# Fitting a nanobody to a SIMPL domain

This site mixes nonpolar side chains, charged groups and exposed backbone across helix, strand and loop. A binder must cover the greasy parts without stripping water from polar groups it cannot pair. The target is a SIMPL domain-containing protein from Bdellovibrionales, and the binder is a nanobody, numbered sequentially rather than by an antibody scheme. All structures and outcomes here are computed, not measured.

Target: MKKTIAALILTFATCIAHADDRLIIVSGSAEKGLDPNMVIMNVEVWSKATTAKQAQQLAATQYKQVKKTFDDFKIKKEDIQTDNYSLNPEYIYDQKTQQNKMVGFRVVNNVLVTFRNVADAGNFLDALVVEKKGTDSGVNVNNINWDSDQRQRVETAALADAVHSAKAKAEEIAKAAGVKIKNVARISHGASAIRPPMPMNRGFAMKAMAAGDSAPTELSGGQIKVRVEVTAEYEIN

Starting nanobody: QVQLVESGGGLVQPGRSLRLSCAASGYNFSHTFVAWYRQAPGKQRELVASILGRRFTQYADSVKGRFTISRDNGKNTVYLQMNSLKPEDTAVYYCNVVLPNYWGQGTQVTVSS

This is the structural model for those sequences.
């Protein structure tokens, strides 16, 4: 009887050890600063016309002028990426019918440009967006974001600090709860992707001034701030 | 030597205007990125406005519609026009350039009745 009870207790202890949902779940984060060495820009080429074909032809003509500016500033093909191309009907509200009336078509071609000669970025932007009196096509710059080709390296370096932050939290929780951390069950990270911002809103006939107003810089005290975040799950006794 | 000098700060009543200037020596502002920051007592320095090239501007949400950044390349100077000033605009205002990262010594703006 006592030997059978001891074997049963060991069996329960083994079974309880396999029922392993005793966890402390925490998040950790770290932030590092970086000097910028490039500028990422959303260049919007737009047109409008009464037919879709005409709108597309106007946009293509406008893009040829934009492409010439890219060539004049020696922007490499790998630093030019088409982000979004759209062709949509354009409507106005017709007071007489109380319905929207289709008046034509609008093309929007968004191109992401990585500009690496940052000291010359202002000259590039001023050459790219020439003040224009026409109303059927144009170029806007919606987002101007500072970045660094060292961002990924700094993100990778910051992950260790984020894990240490998570572990420190888990140790404090374990201490307060009267338990001990046994091992790491899971770590996942939601590192910020290095990705240019997408254009969110496009007003009619928006110009360079509106582009500057719509795209906040990511600089803080003249630096890029790189933030990483991890979620860690620790097994407890 | 690069030197950035802010001027135009002062004590004003709420609702009034001030124009800040940032003049550079030893650095050509033309077509570069220039920013205004501010730091209130006990707070972190925050971006107020920036300009790149002749016309590409950004503003903090708290100052949009009230503040205007501009530049005069002939005078190598950047301006911050501050209209409809509020007590929460009270801070030391700094001019900054990026690449290289230079700062002025700041100018005090105080908005109080």
């Amino acid at each position: 009887m006592k030997k059978t009870i001891a074997a049963l207790i060991l069996t329960f202890a083994t079974c309880i050890a396999h029922a392993d949902d005793r966890l402390i779940i925490v998040s950790g984060s770290a932030e590092k600063g970086l000097d910028p060495n490039m500028v990422i820009m959303n260049v919007e080429v737009w047109s409008k016309a009464t037919t879709a074909k005409q709108a597309q032809q106007l946009a293509a003509t406008q893009y040829k002028q934009v492409k010439k500016t890219f060539d004049d500033f020696k922007i490499k093909k790998e630093d030019i990426q088409t982000d979004n191309y759209s062709l949509n009907p354009e409507y106005i509200y017709d007071q007489k019918t109380q319905q929207n009336k289709m008046v034509g078509f609008r093309v929007v071609n968004n191109v992401l440009v990585t500009f690496r000669n940052v000291a010359d970025a202002g000259n590039f932007l001023d050459a790219l967006v020439v003040e224009k009196k026409g109303t059927d096509s144009g170029v806007n710059v919606n987002n101007i974001n500072w970045d660094s080709d060292q961002r990924q390296r700094v993100e990778t370096a910051a992950l260790a600090d984020a894990v240490h932050s998570a572990k420190a939290k888990a140790e404090e929780i374990a201490k307060a709860a009267g338990v001990k951390i046994k091992n790491v069950a899971r770590i996942s990270h939601g590192a910020s992707a290095i990705r240019p911002p997408m254009p969110m809103n496009r007003g009619f006939a928006m110009k360079a001034m509106a582009a500057g107003d719509s795209a906040p810089t990511e600089l803080s005290g003249g630096q890029i701030k790189v933030r990483v975040e991890v979620t860690a799950e620790y097994e407890i006794n | 030597q690069v030197q950035l000098v802010e001027s135009g700060g002062g004590l004003v009543q709420p609702g009034r205007s001030l124009r800040l200037s940032c003049a550079a020596s030893g650095y050509n502002f033309s077509h570069t990125f220039v920013a205004w920051y501010r730091q209130a007592p006990g707070k972190q320095r925050e971006l107020v406005a920036s300009i790149l090239g002749r016309r590409f501007t950004q503003y903090a949400d708290s100052v949009k519609g009230r503040f205007t950044i501009s530049r005069d390349n002939g005078k190598n100077t950047v301006y911050l026009q501050m209209n409809s000033l509020k007590p929460e605009d009270t801070a030391v205002y700094y001019c900054n350039v990026v690449l290289p990262n230079y700062w002025g010594q700041g100018t005090q703006v105080t908005v109080s009745s």

Every edit is made in the nanobody, on the best design so far.

## 1. F56H

Problem: Phe56, in CDR2, rests against the target's Leu125, Val129, Val141 and Ile144. True or false: F56H is predicted to outperform the starting design.

Solution: False, the two are predicted to tie, and the starting design stays. In a shifted pose, histidine loses Val129, keeps the other three and hydrogen-bonds to Val141's backbone. That bond may offset the lost nonpolar contact.

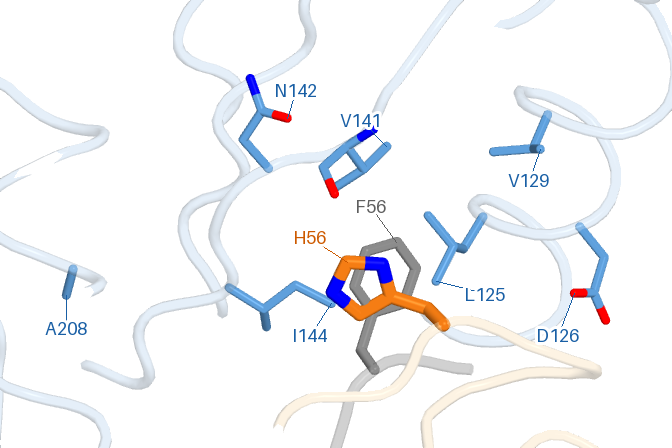
F56H near target Leu125, Val129, Val141 and Ile144, with the old side chain gray, the new one orange and target residues blue. Dashes in these pictures mark polar contacts in a single prediction; the discussion ignores those that don't recur across predictions.

## 2. F56R + V98N

Problem: Phe56 covers that same patch, while Val98, in CDR3, touches the target's Pro36 and Leu219. After F56R + V98N, is binding predicted to be more or less avid?

Solution: Less avid, it seems. Arg56 keeps Leu125 and Ile144 and bonds to Val141's backbone, but Asn98 only grazes the target. Both edits put polar groups on greasy surfaces, so either could be responsible.

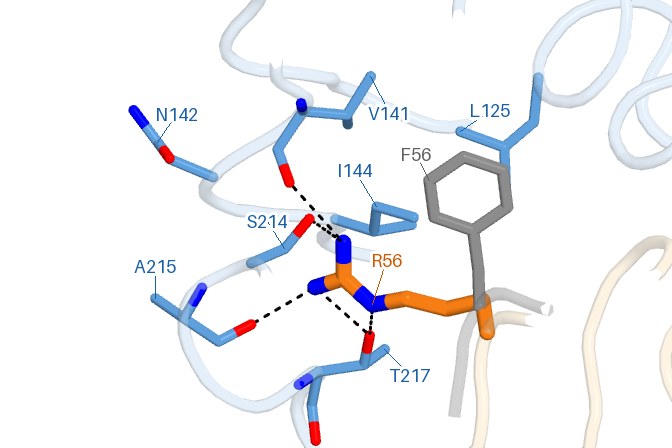
F56R beside target Leu125, Val141 and Ile144.

## 3. R55F

Problem: Arg55, in CDR2, only brushes the target's Asp126, Val129 and Glu131. Would you expect R55F to help the binder engage?

Solution: Yes, it should help, and the edit is kept. Phe55 settles against target Asp126 and Val130. A ring lying on this surface probably contributes more than a flexible arginine with no steady salt bridge.

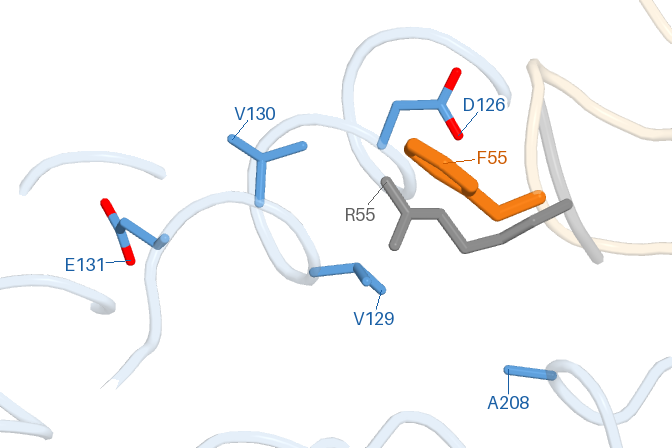
R55F with target Asp126, Val129, Val130 and Glu131.

## 4. F33P

Problem: Phe33, in CDR1, leans on the target's Trp146. Does F33P gain or lose predicted affinity?

Solution: It loses predicted affinity and is set aside. Proline still touches Trp146, but the pose shifts and the binder's Gln58 leaves target Ala215. The smaller, backbone-constraining ring may change how the nanobody sits.

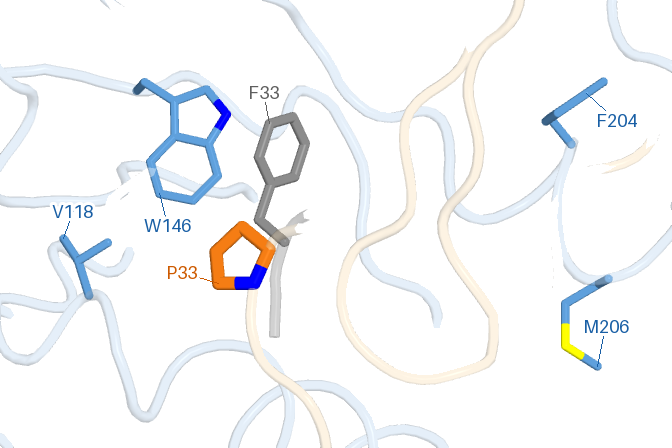
F33P near target Val118 and Trp146.

## 5. L52I

Problem: Leu52, in CDR2, contacts Gly122 and Leu125 on the target's helix. Is L52I a predicted improvement over the best design so far?

Solution: No, it is modelled as on par, so leucine stays. Isoleucine keeps both contacts and adds target Ala121 as the pose shifts. Either branching pattern apparently suits this nonpolar spot.

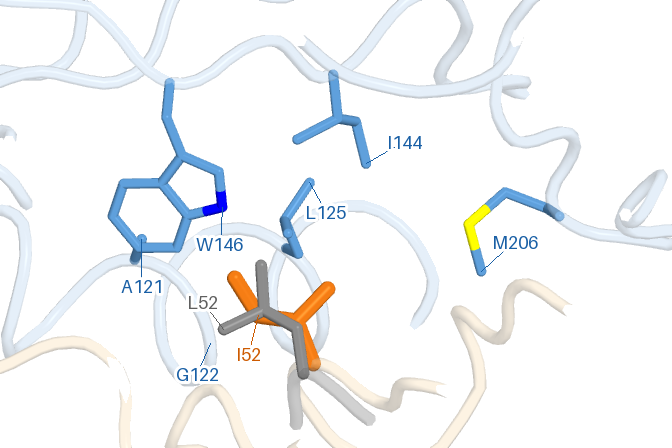
L52I against target Ala121, Gly122 and Leu125.

## 6. G53E

Problem: Gly53, in CDR2, makes only glancing contact with the target's Gly122 and Asp126. True or false: G53E is predicted to outperform the best design so far.

Solution: False, it is predicted to underperform badly. No reliable pose emerges, so there are no new contacts to inspect. Glutamate may crowd the helix, repel Asp126 or disturb a turn that needs glycine.

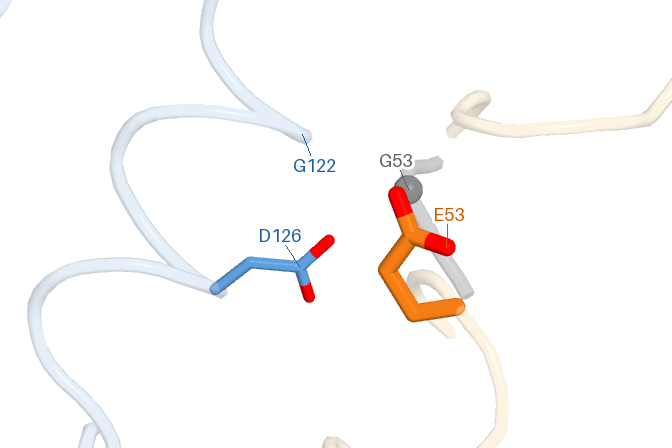
G53E near target Gly122 and Asp126.

## 7. F33P + Q58R

Problem: Phe33 touches the target's Trp146, and Gln58, in CDR2, touches its Ala215. After F33P + Q58R, is modelled binding more or less avid?

Solution: More avid, it seems, and both edits are kept. Pro33 retains Trp146. In a shifted pose, Arg58 lies along the target's loop, forming a salt bridge with Asp213 and a hydrogen bond to Ala215's backbone. The binder's Thr57 adds backbone bonds to that loop. Since F33P alone hurts, arginine probably drives the gain, though the two may cooperate.

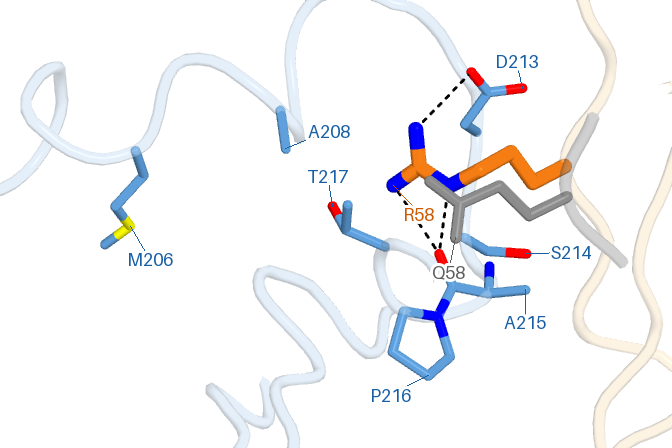
Q58R along target Asp213, Ala215, Pro216 and Thr217.

## 8. R58Y

Problem: Arg58 pairs with target Asp213, bonds to Ala215's backbone and touches Pro216 and Thr217. Would you expect R58Y to help engagement?

Solution: No, it should hinder it severely. The pose shifts, and tyrosine just skims target Pro216. A neutral ring cannot supply the salt bridge, which likely helps anchor this loop.

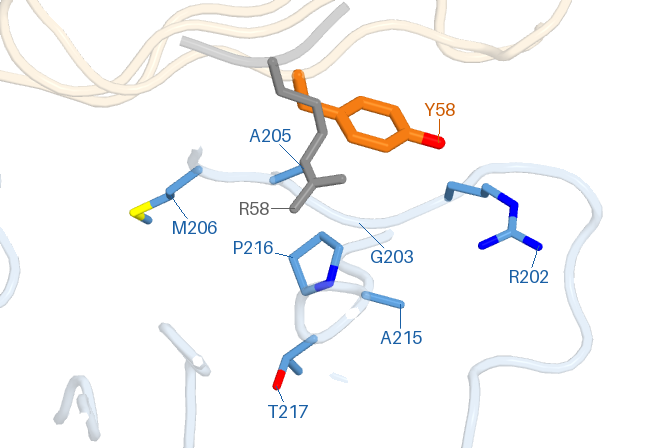
R58Y near target Ala215, Pro216 and Thr217.

## 9. P100K

Problem: Pro100, in CDR3, has no steady contact with the target. Does P100K gain or lose predicted affinity?

Solution: It gains predicted affinity and is carried forward. Lysine has no steady contact either. Elsewhere, the binder's Tyr37 gains a hydrogen bond to target Glu218, Phe55 regains Val130, and Leu99 trades Pro36 and Leu219 for Val118. Removing proline may let CDR3 resettle, but the contacts offer no direct explanation.

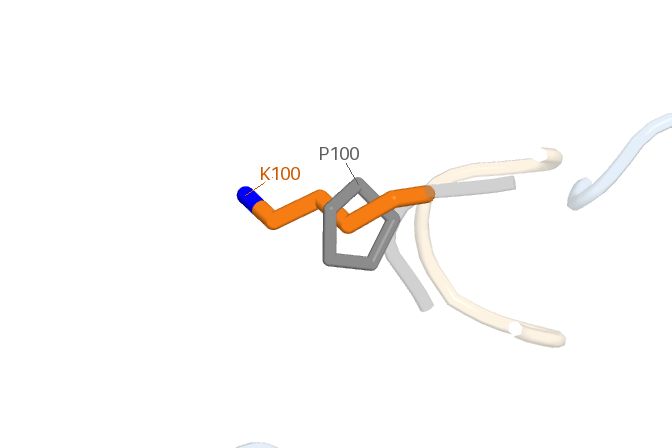
P100K, with no target residue close enough to draw.

## 10. H31K + G53N

Problem: His31, in CDR1, touches target Gly122 and hydrogen-bonds to Asn123 and Asp126, while Gly53 sits lightly against the same helix. Is H31K + G53N a predicted improvement?

Solution: No, it is a large predicted step backward, with no trustworthy pose. Both replacements of Gly53 give this result, which hints at a need for glycine beyond simply avoiding negative charge. Losing histidine's bonds could also be responsible.

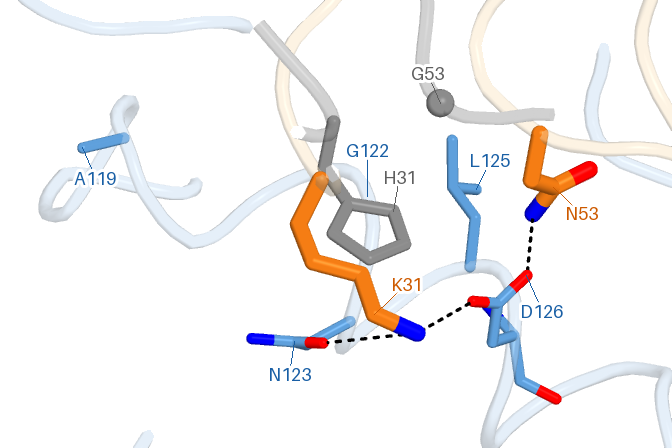
H31K + G53N near target Gly122, Asn123 and Asp126.

## 11. R58Y

Problem: With Lys100 present, Arg58 pairs with target Asp213 and bonds to the backbone of Ala215 and Pro216. True or false: R58Y is now predicted to outperform the best design so far.

Solution: False, it is predicted to underperform, though less severely than before. Tyrosine contacts target Arg202, Ala215 and Pro216, but the binder's Thr57 loses its bond to Ala215. The ring's packing apparently cannot replace arginine's polar network.

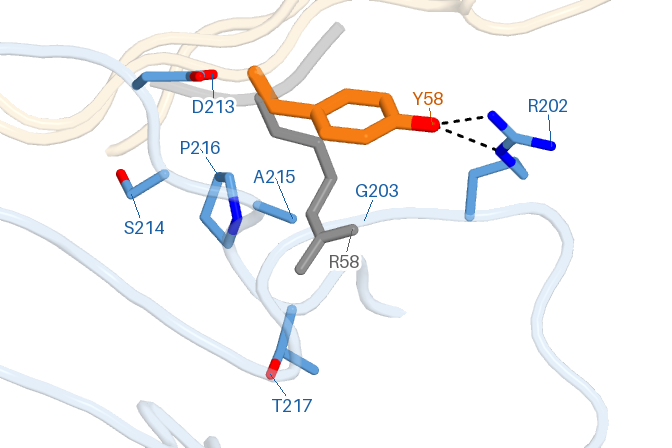
R58Y among target Arg202, Asp213, Ala215 and Pro216.

## 12. Y59F

Problem: Tyr59, in CDR2, hydrogen-bonds through its backbone to target Asp213. After Y59F, is predicted binding more or less avid?

Solution: Apparently neither; predicted binding looks unchanged, and tyrosine stays. Phenylalanine makes the same backbone bond, so the hydroxyl seems dispensable.

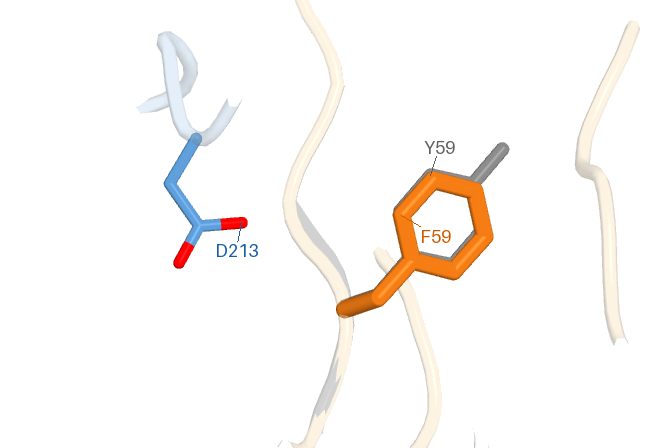
Y59F beside target Asp213.

## 13. R58Q

Problem: Arg58 holds the target's loop through Asp213 and the backbone of Ala215 and Pro216. Would you expect R58Q, which restores the original residue, to help?

Solution: No, it should hinder engagement greatly. Glutamine keeps the Ala215 bond and touches Pro216, but the salt bridge disappears. The pose shifts, and the binder's Tyr37 and Leu47 release target Glu218. Together with the tyrosine mutants, this suggests that arginine's charge and reach matter.

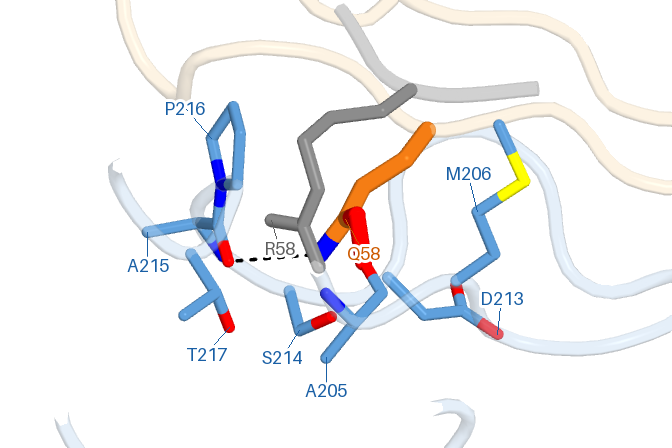
R58Q near target Asp213, Ala215 and Pro216.

## 14. F56I

Problem: Phe56 now touches target Ser214 as well as Leu125, Val129, Val141 and Ile144. Does F56I gain or lose predicted affinity?

Solution: It loses predicted affinity. Isoleucine contacts Leu125, Ser214 and Ala215 but misses Val129, Val141 and Ile144. Since histidine ties in an earlier design, a flat ring that reaches across the patch seems to matter more than greasiness alone.

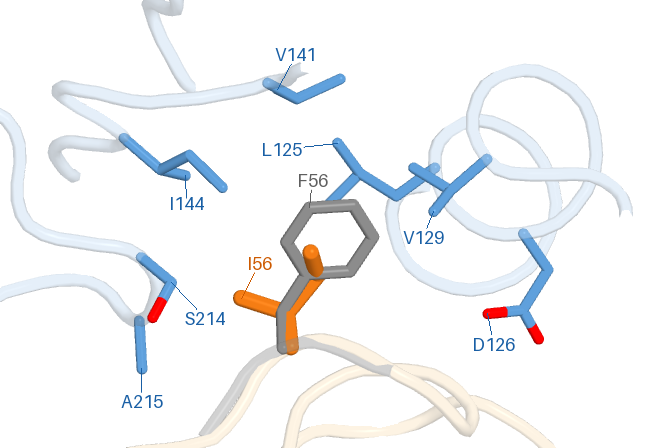
F56I with target Leu125, Val129, Val141, Ile144 and Ser214.

## 15. R54N

Problem: Arg54, in CDR2, meets target Asp126 with both a backbone hydrogen bond and a salt bridge. Is R54N a predicted improvement?

Solution: No, it is a major predicted setback. Asparagine keeps the backbone bond and adds one from its side chain. A neutral partner is probably a poor substitute for a positive charge at this carboxylate.

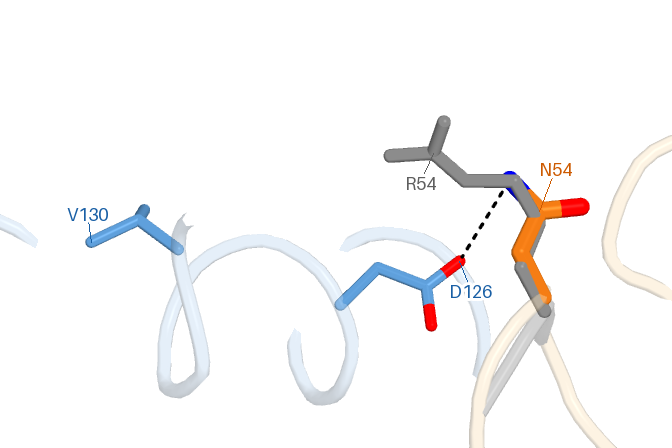
R54N near target Asp126 and Val130.

## 16. L99N

Problem: Leu99, in CDR3, nestles against the target's Val118 and Trp146. True or false: L99N is predicted to outperform the best design so far.

Solution: False, it is predicted to fall far behind. Asparagine keeps only Val118, the pose shifts, and the binder's Tyr37 and Leu47 lose target Glu218. An amide is similar in size to leucine's side chain but likely too polar for this surface.

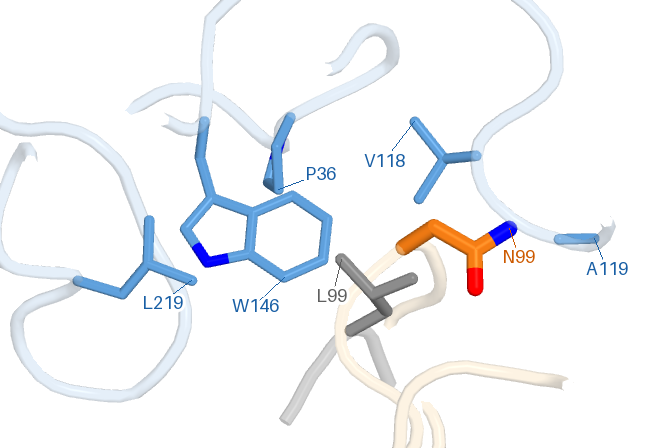
L99N beside target Val118 and Trp146.

## The best design overall

Mutant 9 is the best, carrying F33P + R55F + Q58R + P100K. It is predicted to bind far better than the start, with a confidently modelled interface.

Final nanobody: QVQLVESGGGLVQPGRSLRLSCAASGYNFSHTPVAWYRQAPGKQRELVASILGRFFTRYADSVKGRFTISRDNGKNTVYLQMNSLKPEDTAVYYCNVVLKNYWGQGTQVTVSS

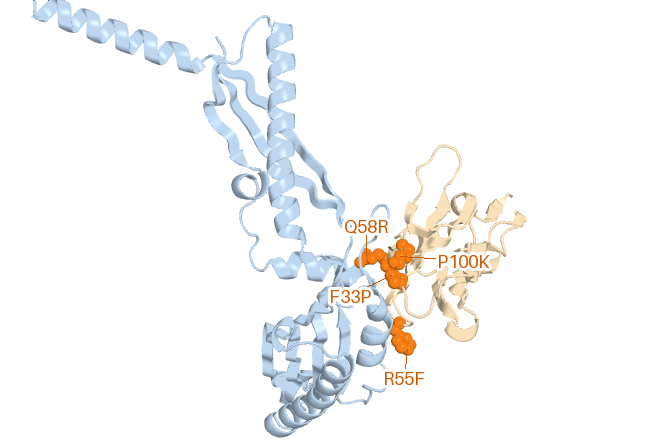
The whole final complex, with the target pale blue, the binder pale orange and side chains that differ from the start as orange spheres.

## What this target wants

The predictions favor two arginines in CDR2, each facing a target aspartate: Arg54 at Asp126 and Arg58 at Asp213. Neutral replacements fare worse even when they keep some hydrogen bonds. The binder's Thr57 and Tyr59 reinforce the hold on the target's loop through their backbones.

They also favor well-shaped nonpolar cover from the binder: a flat ring at 56 over target Leu125, Val129, Val141 and Ile144, phenylalanine at 55 against Val130, leucine or isoleucine at 52 beside Leu125, and leucine at 99 on Val118 and Trp146. Lysine is preferred to proline at 100, apparently indirectly.

The models argue against replacing the binder's Gly53, putting isoleucine at 56 or a polar amide at 99, and introducing Pro33 without Arg58. His31 and Val98 are sensible to keep, although neither is tested alone.